Substitutions in a helical minibinder directed at TusC

The target is TusC, a sulfurtransferase complex subunit from Gammaproteobacteria, modelled with this sequence: MKTLTFLARQAPFGSSSAKACLDMVLASAVFEQQVNYVFMDDGVWQLVRGHAPEGIGAKNVMAALQALELYGVEHIYALEESLTERQLTQAHLQIPVRLCSRAELSALVQSSDVVTAL

The starting design is a 67-residue minibinder: RRRRRLERIAQQFLKIFNILLDQAREFPLRNGRGATERTRRRSRRYQIAIRRVYRIIVRFLRRREIR

The two are predicted to dock like this:
Amino acid sequence: MKTLTFLARQAPFGSSSAKACLDMVLASAVFEQQVNYVFMDDGVWQLVRGHAPEGIGAKNVMAALQALELYGVEHIYALEESLTERQLTQAHLQIPVRLCSRAELSALVQSSDVVTAL
Amino acid sequence: RRRRRLERIAQQFLKIFNILLDQAREFPLRNGRGATERTRRRSRRYQIAIRRVYRIIVRFLRRREIR
């Protein structure tokens, strides 16, 4: 068993990186790996409720995020700095996440066997 | 440079892919012949997940060529 940390850094619009990251997270959870799913930078926009009307790709990503716990993904984080920079709070988010500092993010990265940023 | 960024992403996905492949290979060998129904369901889930990961990697490699 490995600890795999995914840094989701892209908004859900204009690219498929958000979807690719999500698909890799779900696949890793199926293989019973420990997954840390970290939203930072523009990736925090994936978490925002009612943020965008419908783009097909963005809608699929945002809908699937609500089922993460059911897929066994229990360690979901958002970088507090990235939320503050965008004037976002927990109230804006469609799912509960654990807020983390830069120091906590660094500790997560250092304890991980693989870190992938998208 | 978009091309280098996509290549780095694909390399990380391949690293993860190899970790998942090693888990899948080790698991069937430990269960041996005469696998239980629970073991067969797990193997099917692994196969589906591996194919999804492979398709993701191929998509990123194709984007490198197109973009």

The site on TusC combines a helical surface, including Ala20, Asp23, Met24, Ala27, Val30 and Phe31, with strand residues, including Lys2, Phe6, Val114, Thr116 and Leu118. Target Glu32 and Gln33 lie in an adjoining loop. The binder's first helix reaches the strands and part of the helical surface, while its second runs along the latter. All structures and effects on binding described here come from computation, and none from experiment. Each mutant is made from, and compared with, the best design so far.

(1) For this binder, F60Y is predicted to help binding, and it is carried forward. Tyr60, in the second helix, rests against target Ala20 as Phe60 did, and binder Arg52 gains a salt bridge to target Asp23. Tyrosine preserves the ring and adds a hydroxyl, which may suit the polar edge of the site, although the hydroxyl has no evident partner.

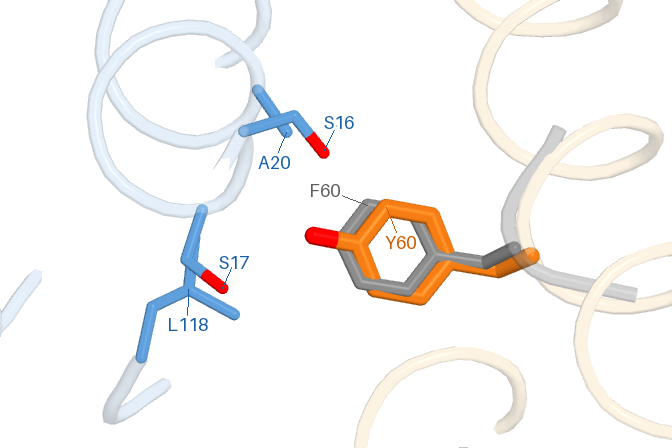
F60Y is shown with target Ser16, Ser17, Ala20 and Leu118, with the old side chain in gray, the new one in orange and target residues in blue. The close-ups each come from a single predicted structure, whose polar contacts are dashed; a bond that most other predictions lack is treated as absent in the text.

(2) The I50L mutation boosts predicted affinity for the target and is retained. Both side chains lie against target Phe31 from the second helix, so the contacts do not explain the gain. Leucine's branching may fit the ring better, or its greater helix propensity may steady the binder.

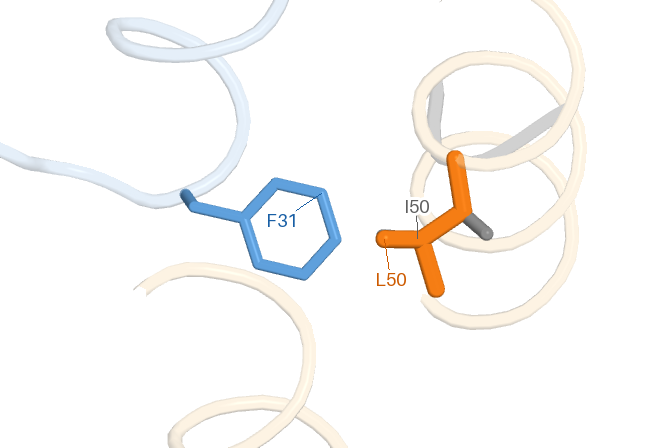
I50L is shown with target Phe31.

(3) Here Q12L sharply lowers predicted binding, and Gln12 stays. The glutamine, in the first helix, lies against target Thr116, whereas the mutant cannot be placed on the target with confidence. An exposed strand edge may be better served by an amide than by a purely hydrocarbon side chain.

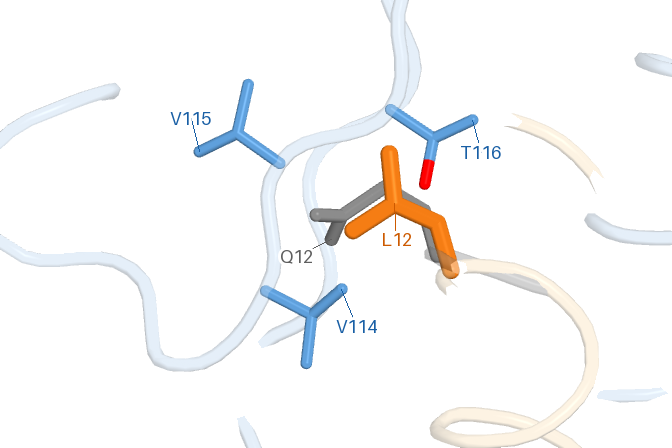
Q12L is shown with target Val114, Val115 and Thr116.

(4) For this binder, Y46R is expected to help binding, and it is adopted. Tyr46, in the second helix, covers target Val30 and Phe31, while Arg46 keeps only Phe31. Binder Leu20 also loses target Ser28, and binder Ile56 loses target Met24. These losses do not account for an improvement, but a positive charge near target Glu32 might, even without a salt bridge.

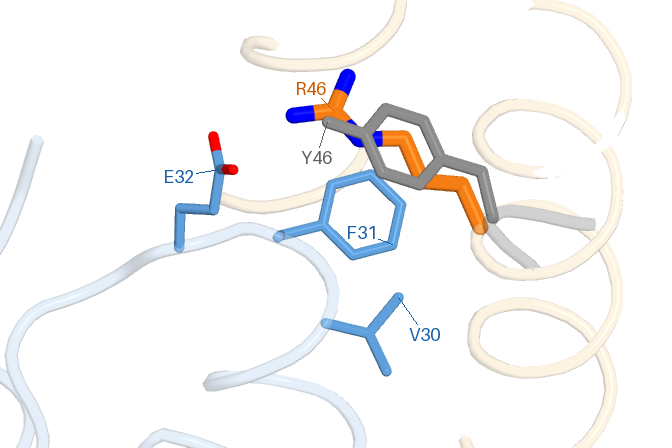
Y46R is shown with target Val30, Phe31 and Glu32.

(5) Together, L20Q, R46K, L50F and Y60W severely compromise predicted affinity, and all are discarded. Binder Leu20, Arg46 and Leu50 surround target Phe31, and Tyr60 meets target Ala20, but the mutant has no reliable bound arrangement. Added polarity at position 20 or added bulk at 50 and 60 could be responsible; their effects cannot be separated.

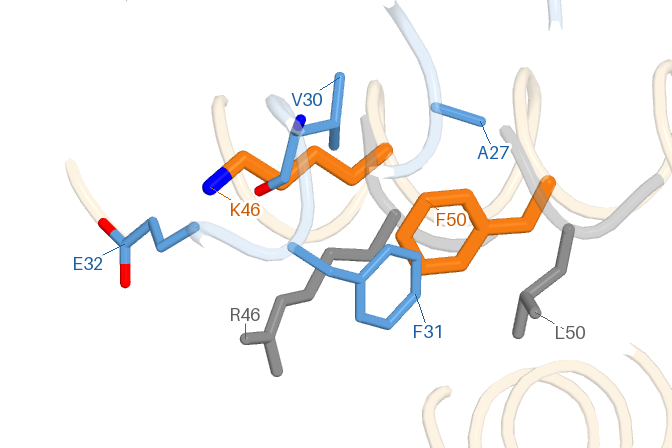
R46K and L50F are shown with target Ala27, Val30, Phe31 and Glu32, with the mutant laid onto the earlier design's pose.

(6) Here L20F with R45Q raises predicted binding, and both are kept. Leu20, in the first helix, touches target Ala27 and Phe31, and the larger Phe20 extends to Ser28 and Gln33 as well. Binder residue 45 only grazes target Val30 in either form, while binder Gln12 gains a hydrogen bond to the backbone of target Val115. Fuller packing by Phe20 is a plausible cause, though neither substitution is tested alone.

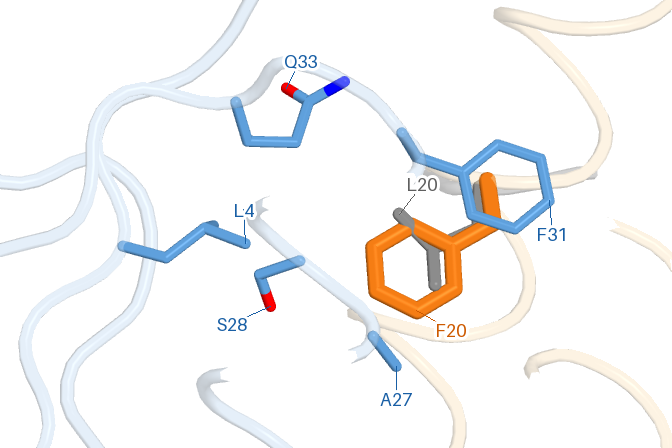
L20F is shown with target Leu4, Ala27, Ser28, Phe31 and Gln33.

(7) For this binder, Y60L is predicted to hinder binding, so Tyr60 remains. Leucine loses the contact with target Ala20 and finds no lasting replacement. A new salt bridge between binder Arg46 and target Glu32 does not compensate. The position probably needs the reach of a ring.

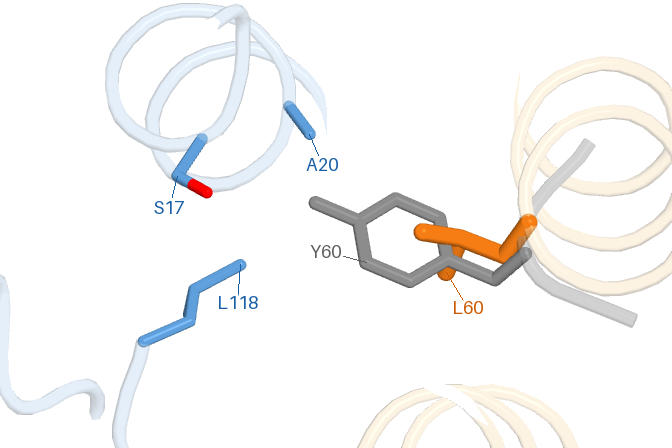
Y60L is shown with target Ser17, Ala20 and Leu118.

(8) The Q23L mutation greatly compromises computed affinity and is rejected. Gln23, in the first helix, hydrogen-bonds to target Gln33 and the backbone of target Phe31, whereas leucine merely lies against them. The bond from binder Gln12 to target Val115 also disappears, although binder Arg46 again pairs with target Glu32. This loop edge appears to need a polar partner.

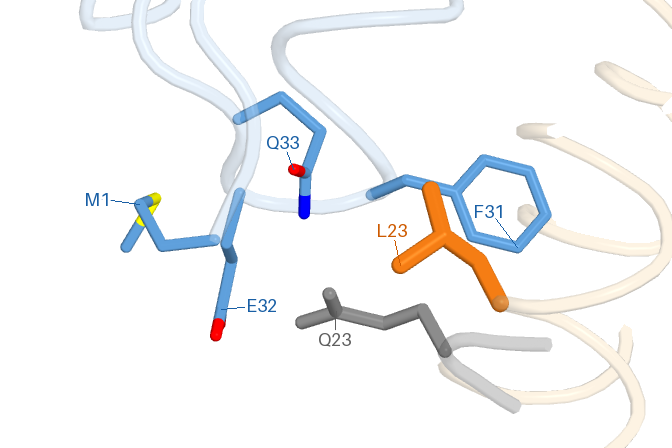
Q23L is shown with target Met1, Phe31, Glu32 and Gln33.

(9) Here R52F lowers predicted binding substantially, and Arg52 is preserved. The arginine, in the second helix, lies against target Asp23 and near the like charge of target Lys19. Phenylalanine would remove that repulsion, yet the mutant's placement is uncertain. A nonpolar ring is presumably a poor neighbour for these charged residues.

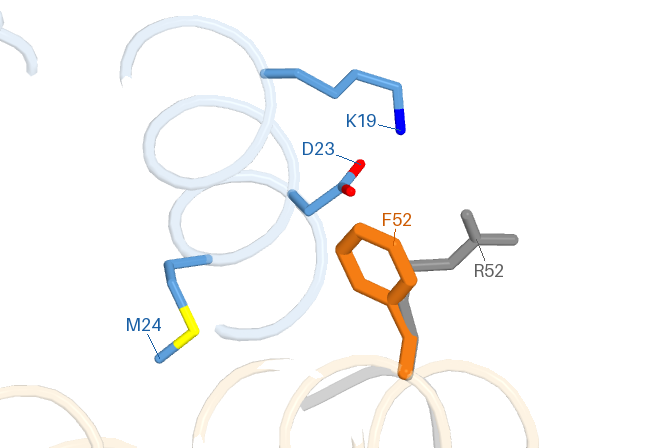
R52F is shown with target Lys19, Asp23 and Met24, with the mutant laid onto the earlier design's pose.

(10) For this binder, F13E is expected to hinder binding severely, and it is dropped. Phe13, in the first helix, sits against target Met24, Thr116 and Leu118. Glutamate still reaches them and hydrogen-bonds to Thr116, but neighbouring contacts rearrange: binder Tyr60 shifts from target Ala20 to Leu118, and binder Gln12 loses its backbone bond. The cost of burying a charge in this largely hydrophobic patch probably outweighs the new hydrogen bond.

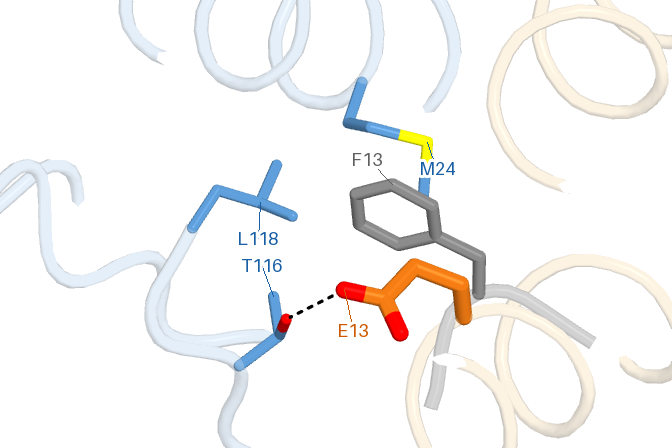
F13E is shown with target Met24, Thr116 and Leu118.

(11) The I19E mutation strongly compromises predicted affinity and is not kept. Ile19, in the first helix, leans on target Lys2 and Gln33. Although glutamate could in principle pair with the lysine, no dependable complex emerges, which suggests that nonpolar packing matters more here than charge complementarity.

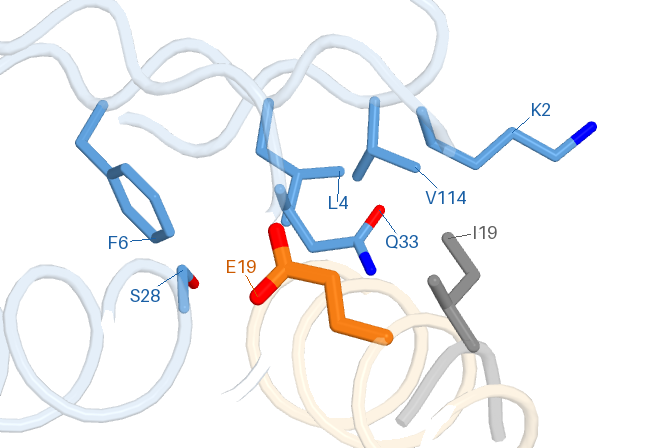
I19E is shown with target Lys2, Leu4, Phe6, Ser28, Gln33 and Val114, with the mutant laid onto the earlier design's pose.

(12) Here I19S lowers predicted binding by a wide margin, so Ile19 stays. The small, neutral serine also leaves the binder's position unresolved. Charge alone therefore seems insufficient to explain the glutamate result, since both substitutions remove the hydrophobic bulk that meets target Lys2 and Gln33.

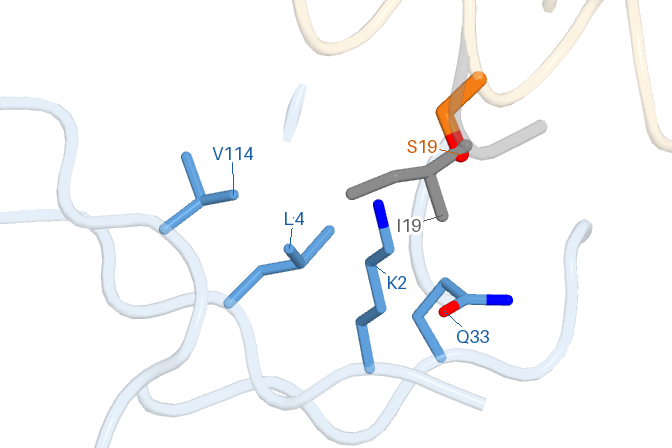
I19S is shown with target Lys2, Leu4, Gln33 and Val114.

(13) For this binder, the combination of Q23K, R46L, L50M and V53D is predicted to hinder binding greatly, and none is retained. It alters three binder residues around target Phe31 and replaces Val53, which rests on target Met24. No trustworthy pose results. Aspartate beside Met24 is chemically unfavourable, but no single substitution can be assigned the loss.

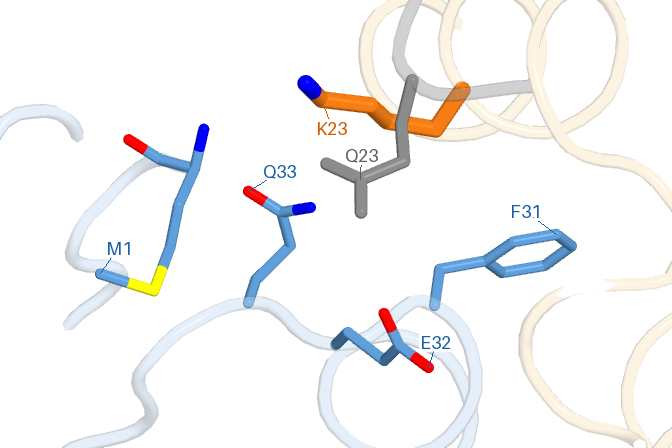
Q23K is shown with target Met1, Phe31, Glu32 and Gln33.

(14) The I56M mutation compromises computed affinity, and Ile56 remains. In the second helix, isoleucine touches target Asp23, while methionine also reaches Ala20 and Met24. Broader contact thus brings no benefit. Methionine's flexibility may carry a cost, as may the accompanying loss of the bond from binder Gln12 to target Val115.

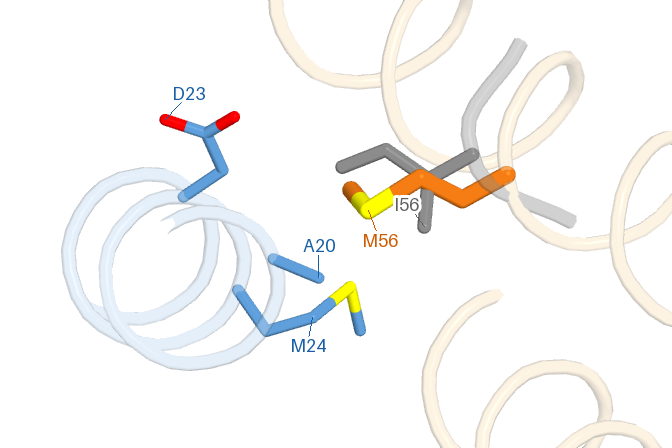
I56M is shown with target Ala20, Asp23 and Met24.

(15) Here R63Q keeps predicted binding about steady, and the best design so far is unchanged. Arg63, late in the second helix, hydrogen-bonds to target Ser16 in the starting design, but at this stage neither it nor glutamine holds a persistent contact. Binder Arg52 is no longer close to target Lys19, with no evident benefit.

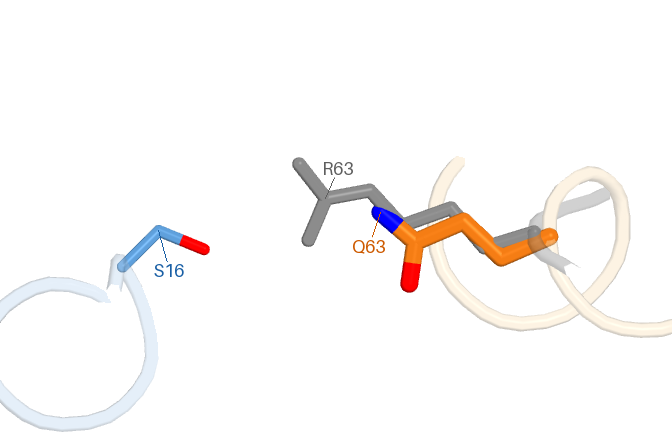
R63Q is shown with target Ser16.

(16) For this binder, R1S, F13L, Q23R and R67D together are predicted to help binding, and all are carried forward. Arg23 exchanges glutamine's hydrogen bonds for packing against target Phe31 and Glu32 and a salt bridge to the latter. Leu13 retains target Met24 but gives up Thr116 and Leu118, and binder Tyr60 now reaches Leu118. Binder Lys15 gains target Val114, Ile56 moves onto target Met24, and both Ile56 and Arg52 leave target Asp23. At the binder's ends, residue 1 remains free and residue 67 loses a faint contact with target Gly14 and Ser15. The salt bridge may contribute, but no substitution's effect is isolated.

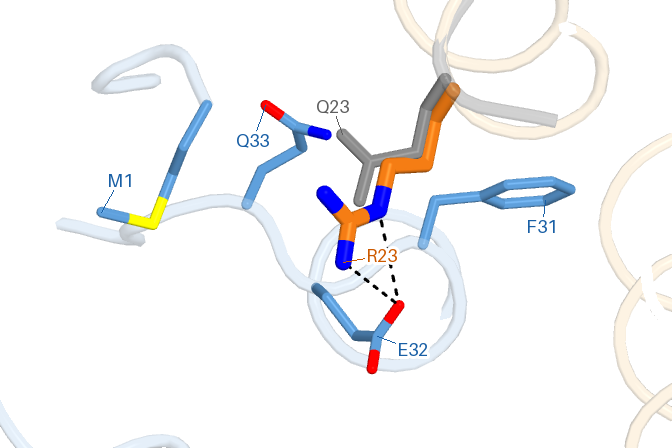
Q23R is shown with target Met1, Phe31, Glu32 and Gln33.

This last mutant is the best design overall, with a confidently modelled interface and far better predicted binding than the start. It carries R1S, F13L, L20F, Q23R, R45Q, Y46R, I50L, F60Y and R67D: SRRRRLERIAQQLLKIFNIFLDRAREFPLRNGRGATERTRRRSRQRQIALRRVYRIIVRYLRRREID

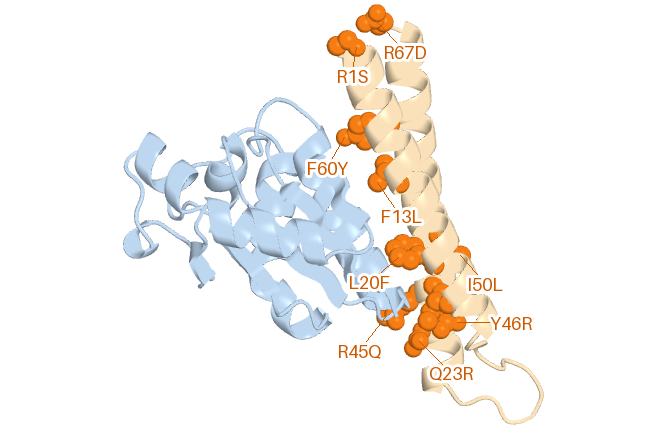
The final complex is shown with the target in pale blue, the binder in pale orange and side chains that differ from the start as orange spheres.

For TusC, the predictions favour a hydrophobic centre with a polar rim. Binder Phe20 and Leu50 flank target Phe31, while Leu13, Ile16, Val53 and Ile56 cover target Met24, although positions 16 and 53 are never varied alone. Position 19 favours hydrophobic bulk against target Lys2 and Gln33, and position 60 favours tyrosine near target Ala20 and Leu118. At the rim, the preferred binder residues are glutamine at 12, arginine at 46 and 52, and a polar residue at 23, where arginine joins binder Arg42 in pairing with target Glu32. The computed results argue against glutamate at 13, glutamate or serine at 19, leucine at 12, 23 or 60, phenylalanine at 52 and methionine at 56.